A proline set among the hydrophobic side chains of a β-strand marks the binding site on our target, a bacterial DUF2442 domain-containing protein. A helix lies to one side, and neighbouring strands add arginines and aromatic rings. All structures and binding effects here are model predictions, and experiments might show something different.

Target sequence: MLASERLLEIKDKYGRKLHRIVPLELDEETLRLVLYLKDGTNLRITEQWLGETLERYSYYWLTSANELKVGWDNAPHHTQVVSFPHHKHIGKQSDVRPSQETSLEQVMLIVLADA

Starting minibinder, 84 residues: MTNKEKAEKQINDILENKKLTKKEVGTLVALLLLVDVMTEKDAKEVVKIIEKDPNDFKALRKLAKKIIKEFAKEIGKDKDDDFQ

Computed backbone of the complex, before any changes:
Amino acid sequence: MLASERLLEIKDKYGRKLHRIVPLELDEETLRLVLYLKDGTNLRITEQWLGETLERYSYYWLTSANELKVGWDNAPHHTQVVSFPHHKHIGKQSDVRPSQETSLEQVMLIVLADA
Amino acid sequence: MTNKEKAEKQINDILENKKLTKKEVGTLVALLLLVDVMTEKDAKEVVKIIEKDPNDFKALRKLAKKIIKEFAKEIGKDKDDDFQ
Repeated sequence: MLASERLLEIKDKYGRKLHRIVPLELDEETLRLVLYLKDGTNLRITEQWLGETLERYSYYWLTSANELKVGWDNAPHHTQVVSFPHHKHIGKQSDVRPSQETSLEQVMLIVLADA
Repeated sequence: MTNKEKAEKQINDILENKKLTKKEVGTLVALLLLVDVMTEKDAKEVVKIIEKDPNDFKALRKLAKKIIKEFAKEIGKDKDDDFQ
């Protein structure tokens, strides 16, 4: 999926529920966005696509002071986690847990639930 | 009208009135989202590019990348550890 197409998809799905969307990178199949939520938190999105396959993702939910709330990613560094390569960090990067959320859509259900 | 308001109006007019590829729509939508964070000088540049040639997507994309780079510096984000 092209990064420009993914941007349009995200804006169409979530734009009305957000305070602001700011693109940080749109380079062929690499997308970086900041989503500013109405509660003052932000979600930092990185996605790397290979055709129709999402190869890598990072969804980092931060406070208004940019402190980590939850970070979801699929970097293959945590082989001990039952959801490998999918995992999440709660409160700090050194905290590593299994994640049932493995897509932006699942993450958005969580971050918009408190908005 | 400010240059941001002019740029926003011009971009919306192009989106409403022209046949565009998905990539071209994405470029214009990206610029529209950047209006909130660009300077009035950058917005003037958008207006100038569109007035000269509203089909010059190479120039629009280049300017969008410049604005993105300036904003990324401002928020202090240049991370190679996004994947942890």

The binder's second helix lies against target E5, L7, L8 and K11 and reaches the proline, P23. Its fourth helix covers target V22, P23 and L24, and its tail approaches target R32. Every mutation is in the binder, and each mutant is built from and compared with the incumbent, the best design so far.

We begin with L33K and F83S. Binder L33 sits among target L7, K11, I21 and P23, while F83, in the tail, grazes target S58, A75 and H77. Computed binding goes down sharply, and the starting design stays. The mutant cannot be placed reliably, so there are no new contacts to read. A charge in a largely hydrophobic patch is a plausible cause, though the two mutations are not separated.

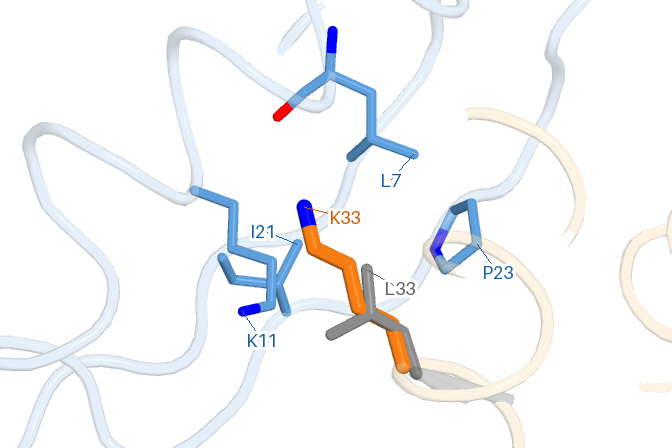
L33K laid onto the earlier pose, with the old side chain gray, the new one orange, and target L7, K11, I21 and P23 blue. In every panel, a dashed line is a polar contact in that particular model; only those that persist from model to model count as bonds in the text.

L33Y and L34S change adjacent second-helix leucines, both of which touch target P23. The result is a large fall in computed binding. Again no dependable pose emerges. Tyrosine may be too bulky for this spot, and serine gives up hydrophobic surface, so either could be responsible.

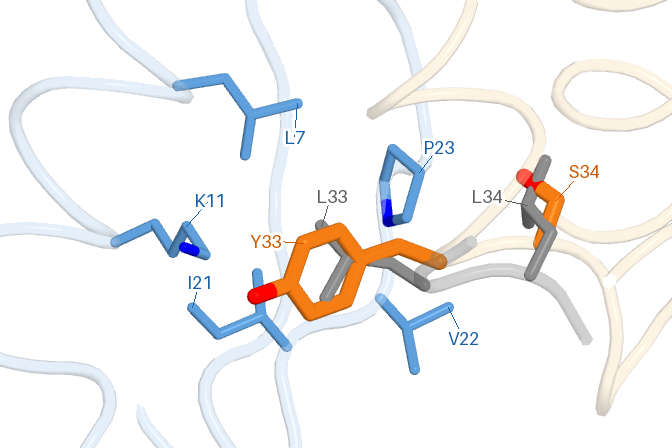
L33Y and L34S with target L7, K11, I21, V22 and P23.

Now take V25E and D82Y. Binder V25, in the second helix, rests on target L8, and D82, in the tail, forms a salt bridge with target R32. Computed binding goes up, and this mutant becomes the incumbent. E25 still meets target L8, while Y82 lies against target Y60, L62 and L68. The pose shifts: binder F83 gains target L24, V34 and a backbone hydrogen bond to R32, and binder L33 leaves target K11. A better-seated tail probably helps, but the credit belongs to the pair.

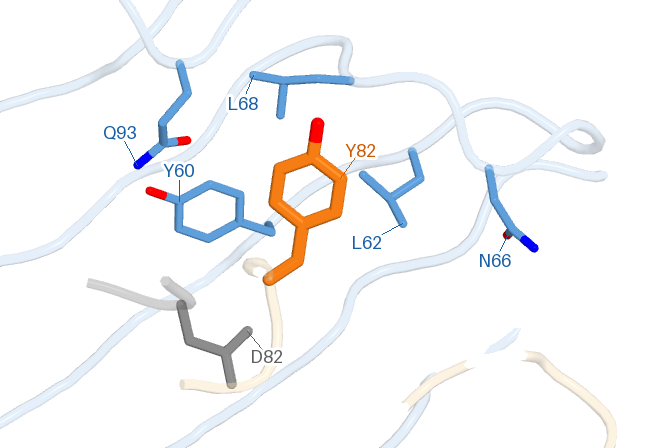
D82Y, with the old binder laid onto the new pose, beside target Y60, L62 and L68.

L33V shortens the leucine that contacts target L7, I21 and P23, and Y82F removes the hydroxyl from the ring lying on target Y60, L62 and L68. Together they send computed binding down. V33 trades target L7 for K11, F82 keeps only target L62, and binder F83 loses its backbone hydrogen bond. Looser packing at either site could account for the drop.

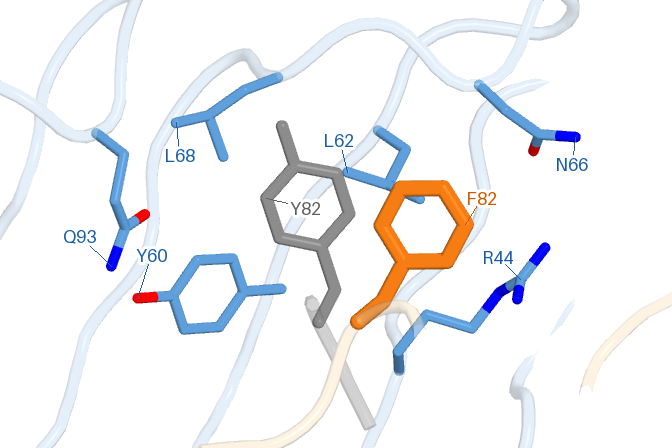
Y82F amid target R44, Y60, L62 and L68.

Consider K23E with I75L. Binder K23, in the second helix, makes a salt bridge with target E28, and I75, in the fourth, only brushes target L24. Computed binding rises steeply, and both mutations are carried forward. E23 meets target L2 and makes a backbone hydrogen bond to target S4, while L75 lightly touches target V22 and L24. Acidic residues often suit the start of a helix, which may be the advantage here, although K23E is not tested alone.

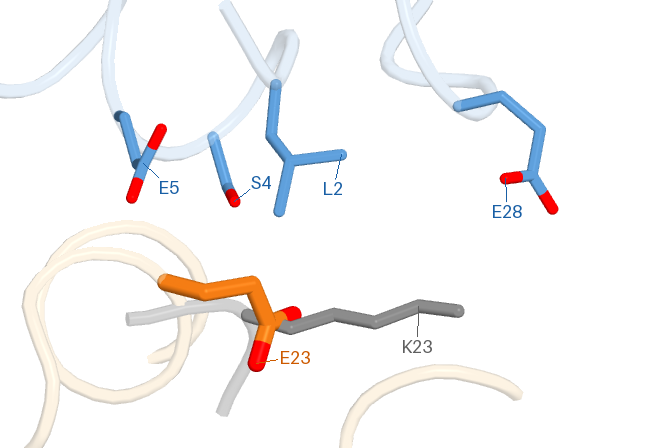
K23E with target L2, S4, E5 and E28.

V29P and L33A alter the second helix where V29 touches target K11 and L33 touches target L7, I21 and P23. Down goes computed binding, by a wide margin. In a shifted pose, P29 skims target S4 and L8, and A33 contacts target L7 and L8, with a backbone hydrogen bond to K11. Proline tends to disrupt helices, and alanine is probably too short to span the target's helix and strand.

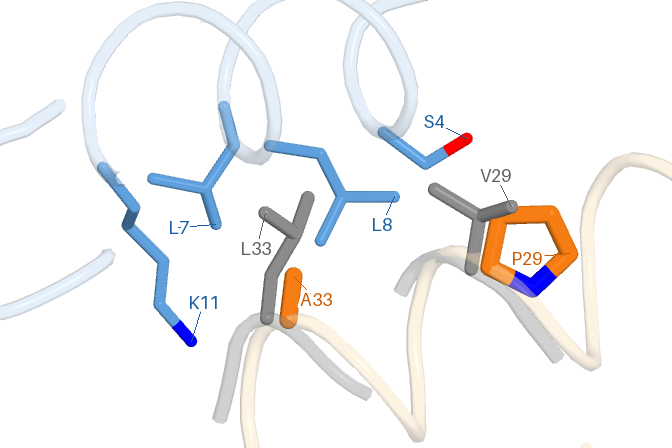
L33A and V29P, with the old binder laid onto the new pose, near target S4, L7, L8 and K11.

D36Y and D80L replace loop aspartates that form salt bridges with target R20 and R44, respectively. Computed binding drops a long way. Y36 lies against target R20, and L80 hardly reaches target R32. Some packing is gained elsewhere, but it apparently cannot make up for the lost charge pairing.

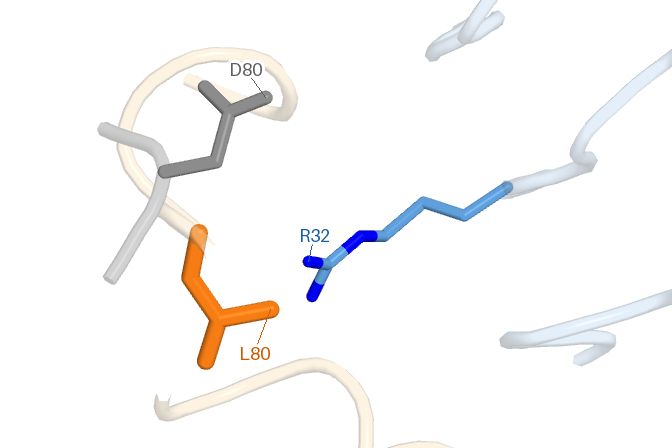
D80L, with the old binder laid onto the new pose, near target R32.

G26V and L33W enlarge two second-helix residues: G26 just grazes target S4, L7 and L8, and L33 rests on target L7, I21 and P23. This mutant falls far below the incumbent in computed binding. V26 presses on target S4 and L8, and W33 keeps the leucine's partners and adds target K11. However, the binder loses contacts with target L2, L26 and D27, suggesting that added bulk disturbs the fit elsewhere.

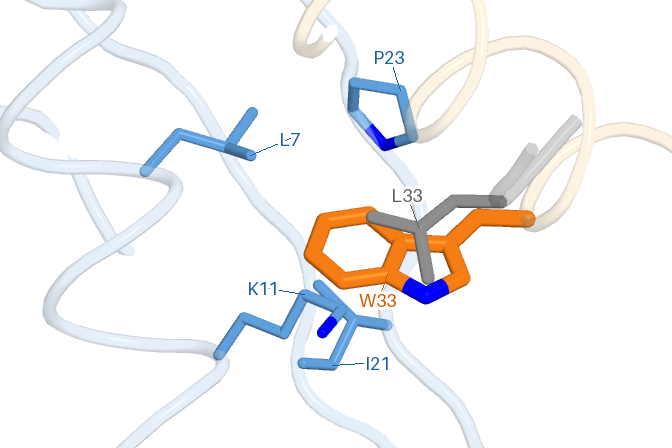
L33W among target L7, K11, I21 and P23.

K22E reverses the charge of a second-helix residue lying against target E5, and A59K changes a fourth-helix position with no lasting target contact. Computed binding goes down. E22 touches target E5 and L8, while K59 remains unengaged. Repulsion between the two glutamates is the likeliest explanation.

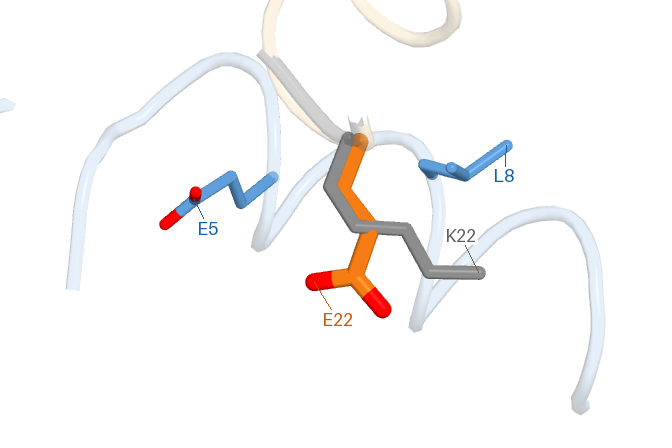
K22E beside target E5 and L8.

In the K18L, K65R mutant, the first lysine comes from a loop clear of the target, and the second, in the fourth helix, forms a salt bridge with target D27. Computed binding hardly moves, so the incumbent stays. L18 finds no partner, and R65 only skims target L26, D27 and E28. This salt bridge seems to contribute little.

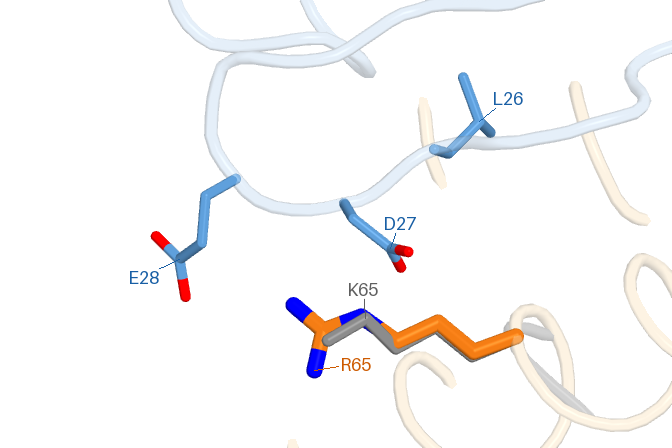
K65R near target L26, D27 and E28.

I68M and L75I both lie in the fourth helix, where I68 covers target P23, L24 and L26, and L75 brushes target V22 and L24. Up goes computed binding, giving a new incumbent with the original isoleucine back at position 75. M68 keeps the old partners and adds target E25, I75 settles on target L24, and binder L33 regains target K11. Flexible methionine may follow the strand better than a branched side chain, though either mutation could contribute.

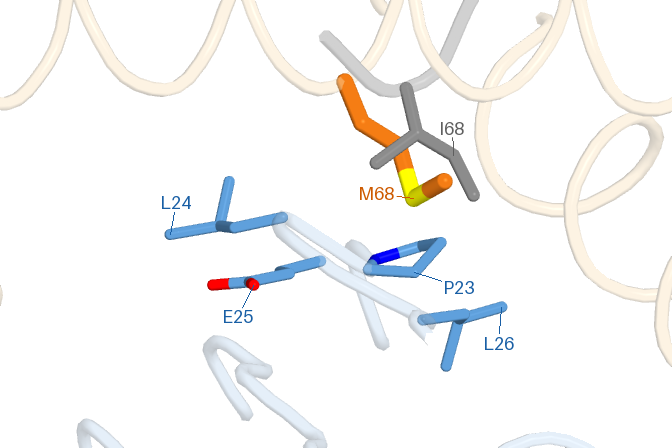
I68M along target P23, L24, E25 and L26.

G26H and L33W replace the glycine close to target S4, L7 and L8 and the leucine against target L7, K11, I21 and P23. The loss in computed binding is large. H26 contacts target S4 and W33 retains the leucine's neighbours, but binder D36 loses its salt bridge to target R20. Both tryptophan mutants point to crowding, with the caveat that both also enlarge position 26.

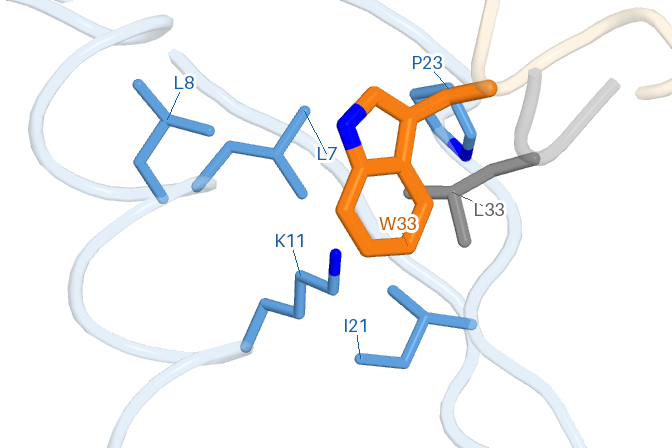
L33W with target L7, L8, K11, I21 and P23.

D36E lengthens the acid paired with target R20, and Y82R replaces the ring on target Y60, L62 and L68. Computed binding holds about level, and neither is kept. E36 preserves the salt bridge. R82 gives up the ring's packing for a backbone hydrogen bond to target S58, and the tail finds target R56 and H87. These new contacts may offset the lost ones.

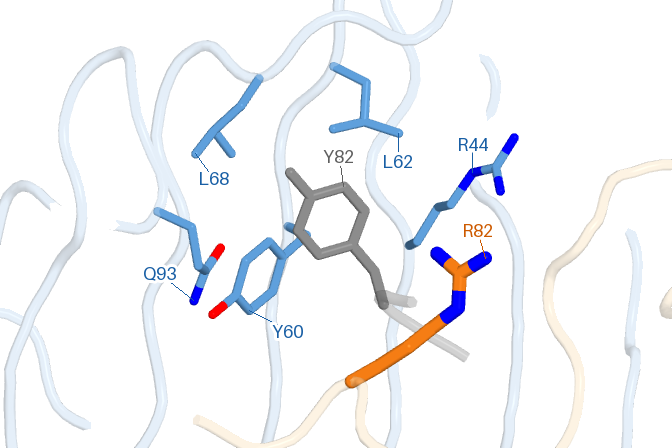
Y82R with target R44, Y60, L62 and L68.

Next come E25R and F83G. Binder E25 touches target L8, while F83 lies against target L24, R32, V34 and R44, with a backbone hydrogen bond to R32. There is no real change in computed binding. R25 still touches target L8, so charge seems unimportant there. G83 merely grazes target S58 and Y60, and the contacts do not explain why losing the ring costs so little.

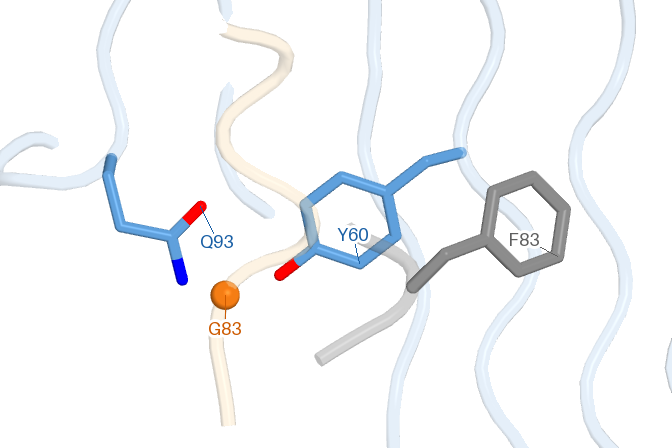
F83G, with the old binder laid onto the new pose, near target Y60 and Q93.

F71V removes a fourth-helix ring from target V22 and L24, and F83L removes the tail ring from target L24, R32, V34 and R44. Computed binding stays roughly where it is. V71 keeps target L24, while L83 only brushes target S58. Neither ring appears essential.

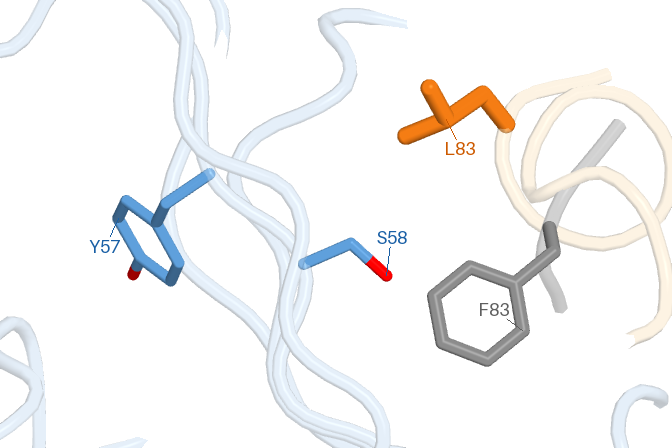
F83L, with the old binder laid onto the new pose, near target Y57 and S58.

E25V and G26S face the target's helix, where binder E25 meets L8 and binder G26 skims S4, L7 and L8. Mutant and incumbent come out about even in computed binding. V25 keeps target L8, and S26 contacts target S4 and L8, hydrogen bonding to the S4 backbone. A small side chain seems to fit, although binder L33 loses target L7, which may cancel any gain.

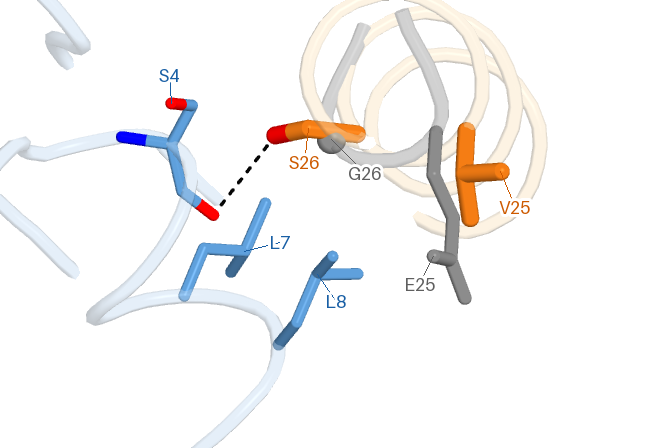
G26S and E25V facing target S4, L7 and L8.

L34Y changes a second-helix leucine on target P23, and D80T a tail residue that now has no stable target partner. Computed binding is essentially unchanged, and the incumbent remains. Y34 covers target V22 and P23 and hydrogen bonds to the P23 backbone, while T80 stays free. Binder L33, D36 and V37 each lose some packing, so the larger ring may simply exchange one set of contacts for another.

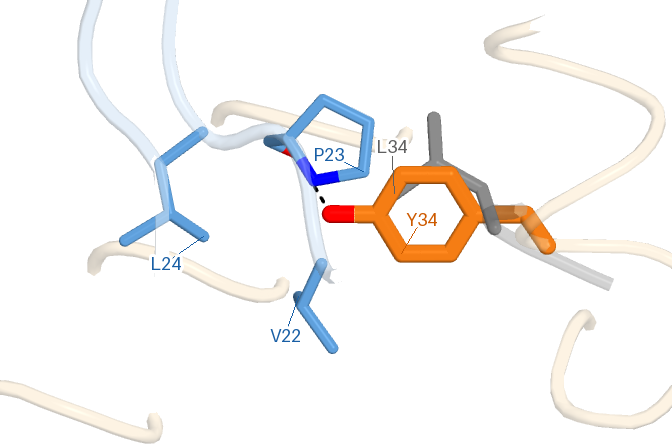
L34Y beside target V22, P23 and L24.

The best design overall carries K23E, V25E, I68M and D82Y, and its computed binding is far above that of the start.

Its sequence: MTNKEKAEKQINDILENKKLTKEEEGTLVALLLLVDVMTEKDAKEVVKIIEKDPNDFKALRKLAKKIMKEFAKEIGKDKDDYFQ

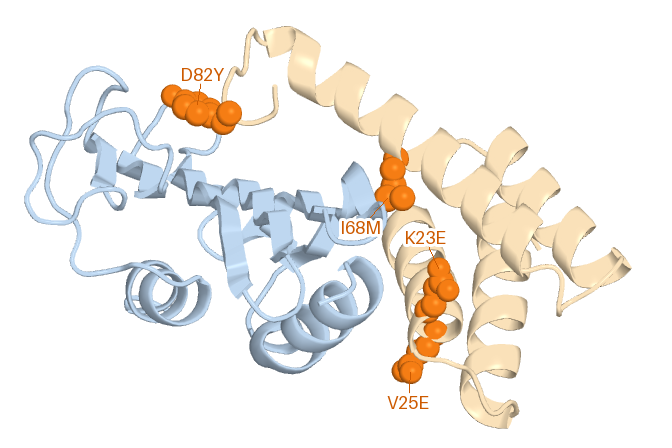
The whole final complex, with the target pale blue, the binder pale orange and the side chains that differ from the start as orange spheres.

What does this target want from a binder? The predictions favor a hydrophobic face over target I21 to L26 and the adjacent helix. At its centre they favor leucine at binder position 33: every mutant with a smaller, larger or charged residue there does worse, though each carries a second mutation. Along the strand they favor methionine at 68, accompanied by isoleucine at 75.

Around this core, the favored binder has glutamate at 23 near the start of the target's helix, lysine at 22 beside target E5, an acid at 36 for target R20, and glycine or serine at 26. Tyrosine at 82 belongs to an improving pair, although arginine does about as well alongside D36E. Binder positions 25, 34, 65, 71 and 83 each tolerate some change. The predictions argue against proline or added bulk in the middle of the second helix, an acid at 22, and stripping away the acids that pair with the target's arginines.